User: My target is an ArsR family transcriptional regulator from Gammaproteobacteria, and my binder is an antibody Fv.

Target: MMSPTEFFKTLSDATRLRCLFLLSQCKSLCVCDFMEILDAPQSRISRHFKYLRDAGLVTDERKDQWVHYRINPELAPQWRDMLKQNMNHIRGQQPFVDDLARLKVYLERGCC

Starting design: VH: QVQLQESGPGLVKPSETLSLTCTVSGFSVSNYYLHWVRQAPGKGLEWLGVILVSGRTKYNTPFTSRLTISVDTSKNQFSLKLSSVTAADTAVYYCARETSEGLAHWGQGTLVTVSS VL: EIVLTQSPDFQSVTPKEKVTITCRASQSVEEFLHWYQQKPDQSPKLLIKHADELISGIPSRFSGSGSGTDFTLTINSLEAEDAATYYCQQEEEYPFTFGQGTKLEIK

Structure prediction before any mutation:
Amino acid sequence: MMSPTEFFKTLSDATRLRCLFLLSQCKSLCVCDFMEILDAPQSRISRHFKYLRDAGLVTDERKDQWVHYRINPELAPQWRDMLKQNMNHIRGQQPFVDDLARLKVYLERGCC
Amino acid sequence: QVQLQESGPGLVKPSETLSLTCTVSGFSVSNYYLHWVRQAPGKGLEWLGVILVSGRTKYNTPFTSRLTISVDTSKNQFSLKLSSVTAADTAVYYCARETSEGLAHWGQGTLVTVSS
Amino acid sequence: EIVLTQSPDFQSVTPKEKVTITCRASQSVEEFLHWYQQKPDQSPKLLIKHADELISGIPSRFSGSGSGTDFTLTINSLEAEDAATYYCQQEEEYPFTFGQGTKLEIK
Repeated sequence: MMSPTEFFKTLSDATRLRCLFLLSQCKSLCVCDFMEILDAPQSRISRHFKYLRDAGLVTDERKDQWVHYRINPELAPQWRDMLKQNMNHIRGQQPFVDDLARLKVYLERGCC
Repeated sequence: QVQLQESGPGLVKPSETLSLTCTVSGFSVSNYYLHWVRQAPGKGLEWLGVILVSGRTKYNTPFTSRLTISVDTSKNQFSLKLSSVTAADTAVYYCARETSEGLAHWGQGTLVTVSS
Repeated sequence: EIVLTQSPDFQSVTPKEKVTITCRASQSVEEFLHWYQQKPDQSPKLLIKHADELISGIPSRFSGSGSGTDFTLTINSLEAEDAATYYCQQEEEYPFTFGQGTKLEIK
């Protein structure tokens, strides 16, 4: 699907890594969820998801007025395993600790 | 077509509350991040704050104690209140809608003068 | 907060000349910098998003470049209607901030 260099290059951005981390914790999330949890403008979130989609790491679907994202279900097992391992290694570090805490509070409130 | 229009009193006395309403058409206020920006006469643009879809707000630091942004979904409007105004708050006030392209849609602006 | 500093503050220019306006950010904003045009008594108009992407309907004489902290707006053959004030604005993080503005006048 993609070269190892493309894989790691795509993950090397702080915002994209945080987006992938949140998606590793949920089946899918909408663009507004990322805006709320990451405290980030829509144009920045949308731009980073374009990069993730072009690299084949995420897919999107329009379920309502918002675009919804998920980890690409057709991602090859070796890439999916590497992604899972990366997320396990970083979840104890900031900003991922705070991101996960905000995700849990956010999902209980309901949004979007 | 997307339209935003500011309305409210053009004159406000010092120490009172400036109150403005943005009426929108072509979209629902409940579905977008909505912003207020102002411009003092002859000066540059100053971002005031945003209200999120969740109803949370973010205000520029100098305004955190005086600024309130709220939404009225039944009227498809959002509003700004700025308390304890001084002459320094005299400005043209704009409402704007955030999109994936940034602040792409702006109202015409309304001048508010703070004077005795 | 991210401070944006534009240069120059003011420029008097002759039609058909090339004009360059710069914007420097106090910290990296990556590509999340936009350019606006504001004519007298009008609301700001978005010209360029993400540093270099021209908005649909904006004349091709406008272009943008840069990434990180240093950005440039270029007007390649100035027309009389381009007399306006130009602002850069960052969307890397809240609060959104604008440059102080660059006023272009026609000689």

Where do they meet?

Expert: The site includes helical residues such as E36, Q42, S43, R44 and R47, and loop residues such as D39, P41 and Q65. Target residues have no prefix, while H: and L: mark the binder's heavy and light chains, each numbered sequentially. All structures and outcomes here are computed predictions, not measurements.

User: What does H:N31→G do in the first round?

Expert: H:N31, in CDR-H1, rests against Q65 and hydrogen-bonds to it. The modelled interaction is about the same, so the starting design remains the current lead. Glycine only grazes Q65 and W66, but new hydrogen bonds from H:Y33 and the H:S54 backbone to E36 may compensate.

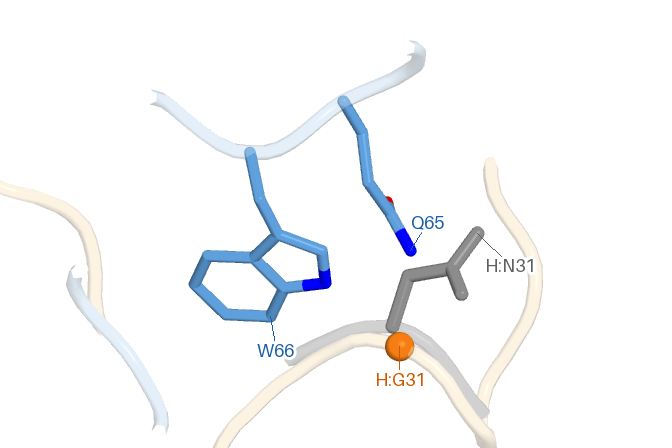
H:N31→G near Q65 and W66, with the old side chain gray, the new one orange and target residues blue. Dashes in these pictures mark polar contacts in a single prediction; the discussion ignores those that don't recur across predictions.

User: And L:E91→D?

Expert: This CDR-L3 glutamate hydrogen-bonds to S43. The modelled interaction gets stronger, and the mutation joins the current lead. Aspartate only brushes P41 and S43, but L:F32 now packs against S43 and L:H50 hydrogen-bonds to it. The shorter side chain may let these neighbours settle closer.

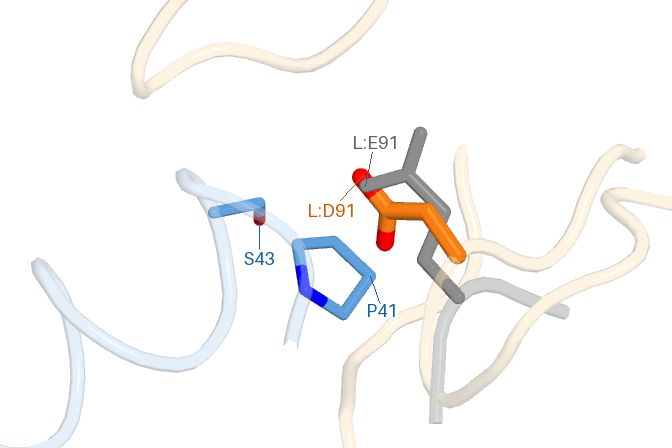
L:E91→D beside P41 and S43.

User: What about L:E93→L?

Expert: L:E93, also in CDR-L3, scarcely reaches P41. Predicted binding holds steady, and the mutation is left out. Leucine merely skims P41 and R44, suggesting a peripheral position.

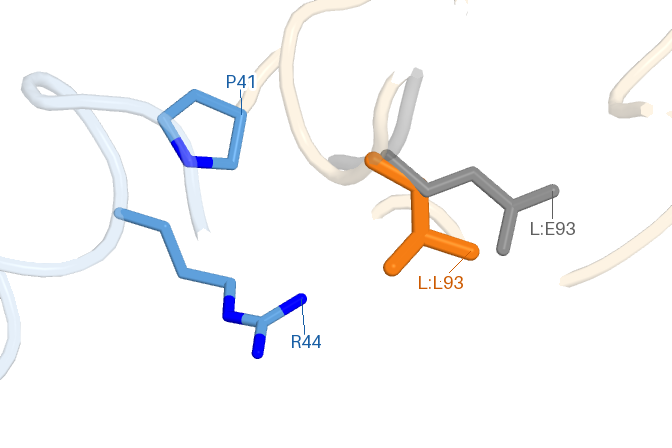
L:E93→L near P41 and R44.

User: How does L:Y94→K fare?

Expert: This CDR-L3 tyrosine lies against P41. The modelled interaction gets much weaker, so tyrosine stays. No reliable binding arrangement emerges, but a flexible, charged lysine plausibly cannot replace a flat ring against proline.

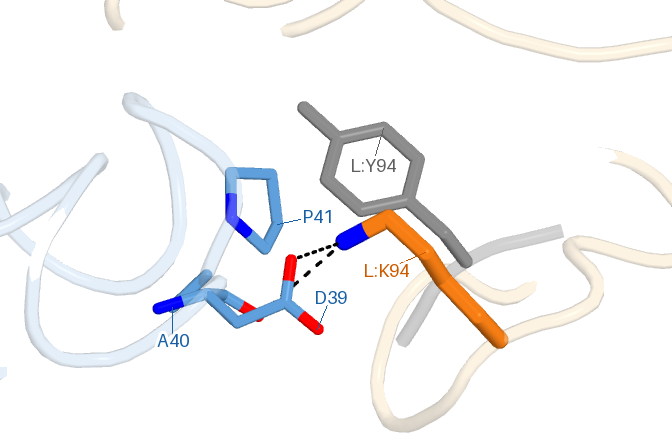
L:Y94→K with D39, A40 and P41.

User: What happens with H:T99→Q?

Expert: H:T99, in CDR-H3, lightly touches Q42 and S43. Predicted binding weakens sharply, and threonine is retained. The variant cannot be placed with confidence, and the sparse original contacts do not explain the loss.

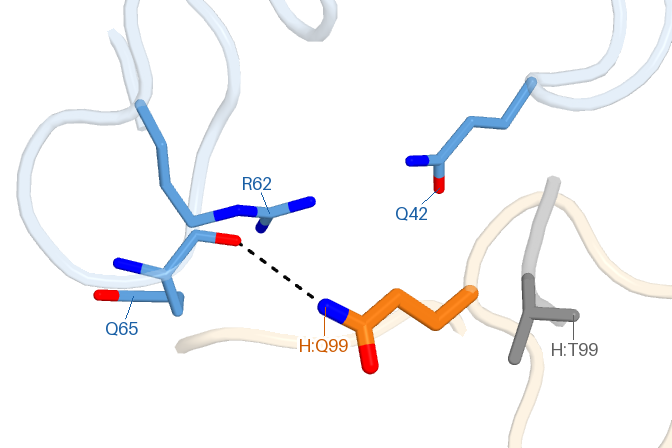
H:T99→Q with Q42, R62 and Q65.

User: And L:E31→Y?

Expert: This CDR-L1 glutamate forms a salt bridge with R47 and a hydrogen bond to Y51. The modelled interaction becomes far weaker, so the current lead stands. Tyrosine packs against R47, and H:Y33 gains a hydrogen bond to the E36 backbone, but these apparently cannot replace glutamate's polar contacts.

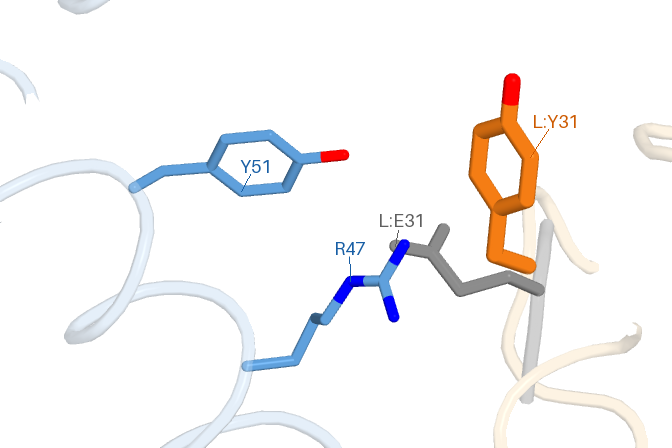
L:E31→Y beside R47 and Y51.

User: What does the round with H:R56→T show?

Expert: H:R56, in CDR-H2, makes a salt bridge with E36. The modelled interaction gets weaker, and arginine stays. Threonine hardly reaches E36, probably being too short and lacking the complementary charge.

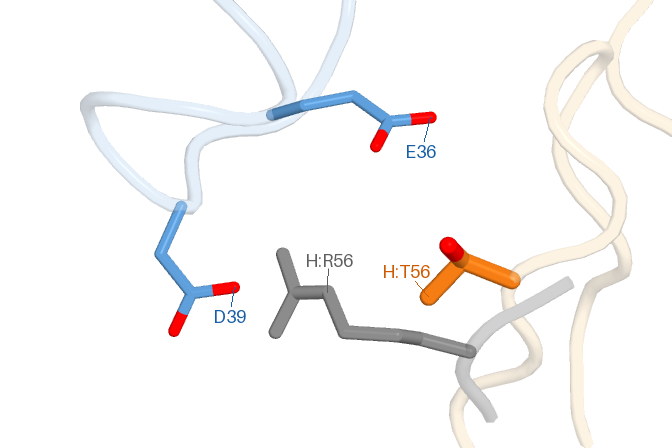
H:R56→T near E36 and D39.

User: How about H:E98→S?

Expert: This CDR-H3 glutamate lies against Q42 and hydrogen-bonds to its backbone. Predicted binding is much weaker, so the mutation is dropped. Serine keeps only a glancing contact with Q42, suggesting that reach matters.

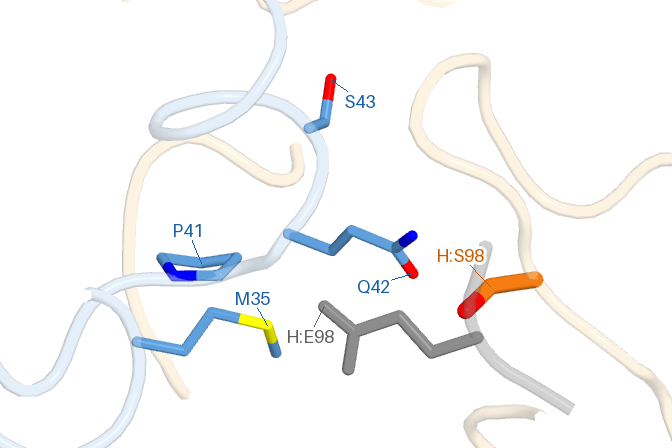
H:E98→S with M35, P41, Q42 and S43.

User: What does L:E31→W do?

Expert: It replaces the glutamate that bonds to R47 and Y51. The modelled interaction weakens greatly, and the current lead is unchanged. Tryptophan's contacts are uncertain because no dependable pose emerges. Like tyrosine, it removes the charge and adds bulk, both of which may hurt.

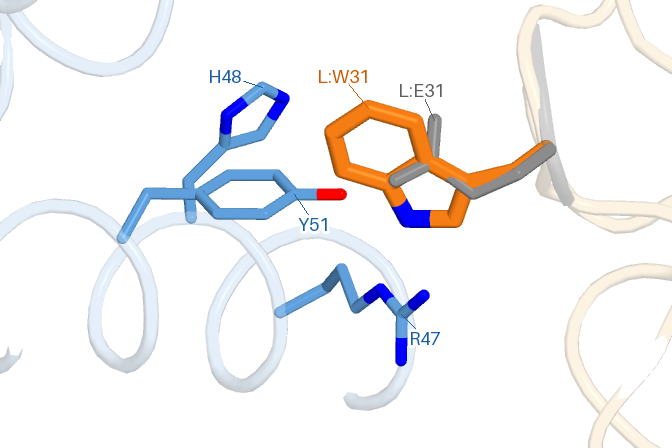
L:E31→W laid onto the earlier design's pose, with R47, H48 and Y51.

User: And H:E98→L?

Expert: The glutamate here holds Q42 through packing and a bond to its backbone. Leucine makes the modelled interaction far weaker and is set aside. Its placement is unresolved, but together with serine it suggests that this position needs both length and a hydrogen-bonding tip.

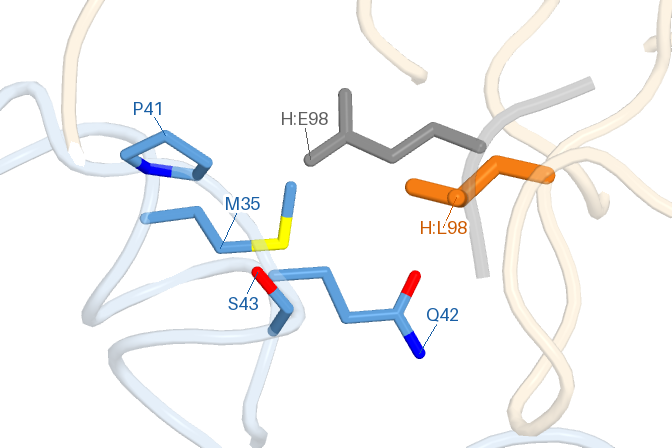
H:E98→L with M35, P41, Q42 and S43.

User: What about L:H50→D?

Expert: In the current lead, this CDR-L2 histidine hydrogen-bonds to S43 and leans on R47. Predicted binding gets weaker, so histidine remains. Aspartate still packs against R47, but without a salt bridge. Both the bond to S43 and L:F32's packing there disappear, which likely accounts for the decline.

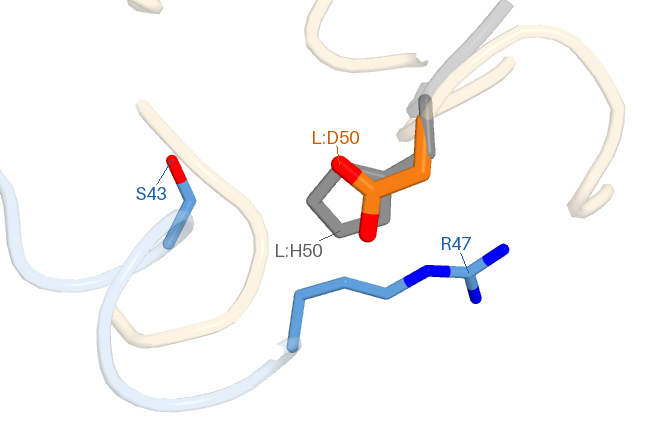
L:H50→D beside S43 and R47.

User: How does H:Y33→K turn out?

Expert: This CDR-H1 tyrosine sits against M35 and hydrogen-bonds to E36. A much weaker modelled interaction results, and tyrosine is kept. There is no trustworthy pose to inspect. Lysine could in principle pair with E36, so the ring's packing may be what is missed.

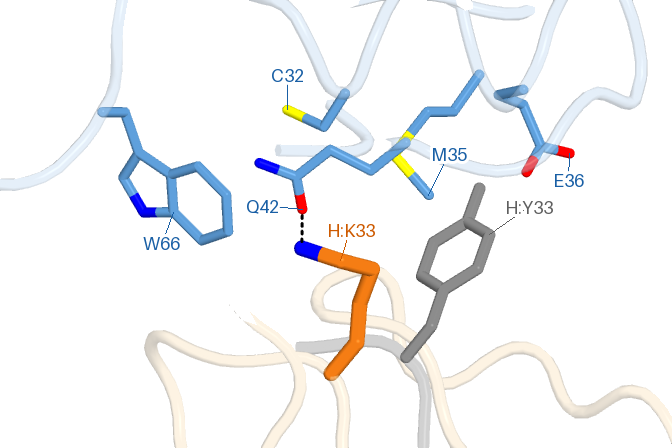
H:Y33→K with C32, M35, E36, Q42 and W66.

User: And L:E31→G?

Expert: This removes the side chain that engages R47 and Y51. The modelled interaction gets weaker, so glutamate stays. Glycine makes no lasting target contact, and L:H50 stops packing against R47. The loss is smaller than with the aromatics, perhaps because a gap is less disruptive than an ill-fitting side chain.

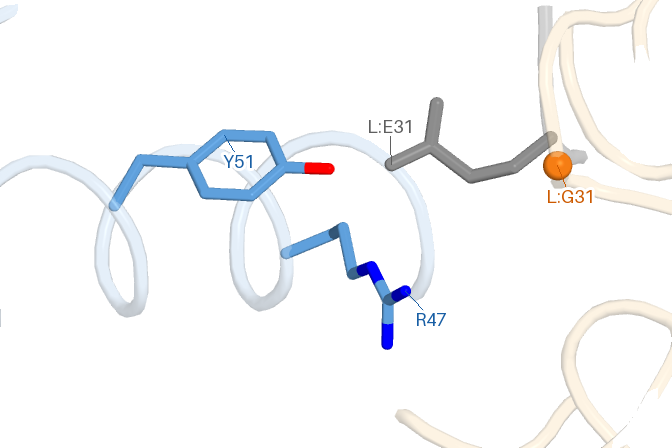
L:E31→G near R47 and Y51.

User: What happens with H:L52→K?

Expert: In the current lead, this CDR-H2 leucine only brushes E36. The modelled interaction gets stronger, and the mutation is carried forward. Lysine forms a salt bridge with D39, so a positive charge probably suits this acidic patch better than a hydrophobic group.

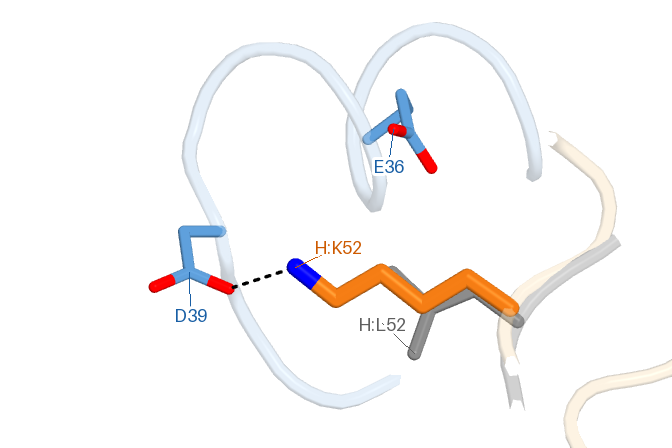
H:L52→K beside E36 and D39.

User: How about L:E31→D?

Expert: Glutamate still pairs with R47 and bonds to Y51. Shortening it leaves predicted binding far weaker, so the current lead holds. Aspartate keeps both contacts, and H:E98 and L:D91 gain packing against P41. However, L:F32's packing and L:H50's bond at S43 are lost, as is L:E92's packing against R44. The shorter acid may reach its partners only by shifting the surrounding interface.

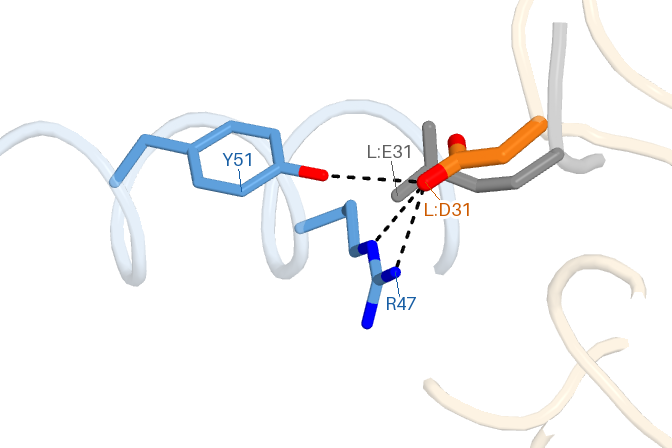
L:E31→D beside R47 and Y51.

User: What does L:E92→L do?

Expert: This CDR-L3 glutamate meets R44 through a salt bridge, packing and a hydrogen bond from its own backbone. The modelled interaction strengthens, and leucine enters the current lead. The salt bridge goes, while the packing and backbone bond persist. Leucine may suit arginine's hydrocarbon stem and cost less to bury, though the contacts alone do not establish this.

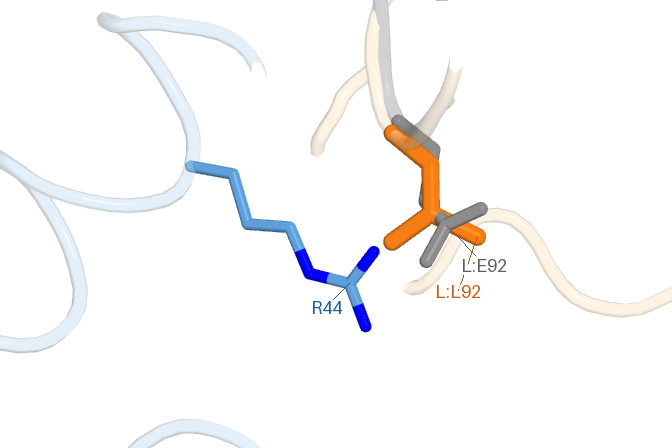
L:E92→L beside R44.

User: And H:N31→L?

Expert: The asparagine packs against Q65 and hydrogen-bonds to it. Predicted binding is essentially unchanged, so it stays. Leucine, like glycine, just grazes Q65 and W66, suggesting that the original contact contributes little.

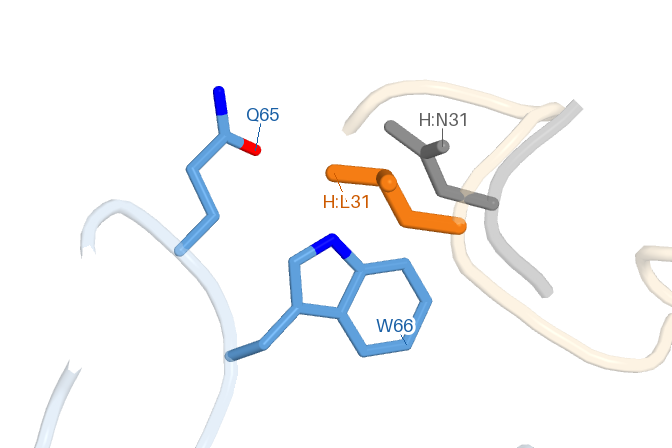
H:N31→L near Q65 and W66.

User: Which design ranks best overall?

Expert: The one combining L:E91→D, H:L52→K and L:E92→L. Its modelled interaction is far stronger than the starting design's, with a confidently predicted interface in which L:D91 also hydrogen-bonds to S43.

Final design: VH: QVQLQESGPGLVKPSETLSLTCTVSGFSVSNYYLHWVRQAPGKGLEWLGVIKVSGRTKYNTPFTSRLTISVDTSKNQFSLKLSSVTAADTAVYYCARETSEGLAHWGQGTLVTVSS VL: EIVLTQSPDFQSVTPKEKVTITCRASQSVEEFLHWYQQKPDQSPKLLIKHADELISGIPSRFSGSGSGTDFTLTINSLEAEDAATYYCQQDLEYPFTFGQGTKLEIK

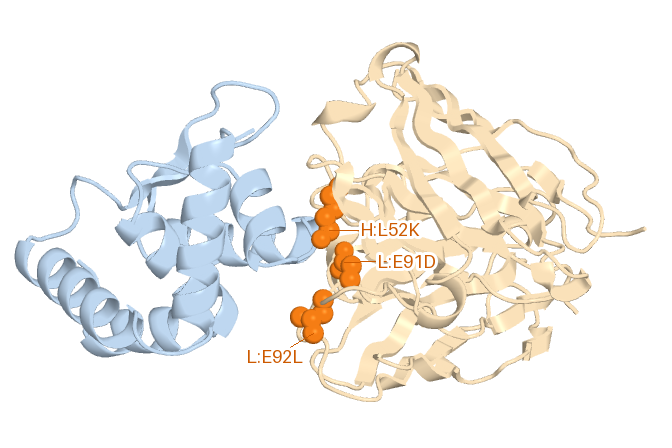
The whole final complex, with the target pale blue, the binder pale orange and side chains that differ from the start as orange spheres.

User: What does this target want from a binder?

Expert: The predictions favor long, positive side chains facing E36 and D39, supplied by H:K52, H:R56 and the untested H:K58. They favor glutamate at L:31 for R47 and Y51, and at H:98 for the Q42 backbone. Rings also appear to carry the interface, with H:Y33 on M35, L:Y94 on P41, and L:H50 and the untested L:F32 around S43 and R47. Nearby, the shorter acid is preferred at L:91, and leucine at L:92 against R44.

The mutations tried at H:31 and L:93 make little difference. The predictions argue against lysine in place of either tyrosine, glutamine at H:99, aspartate at L:50, and serine or leucine at H:98. At L:31 they disfavor aromatics, glycine and even aspartate, suggesting that side-chain length must match as well as charge.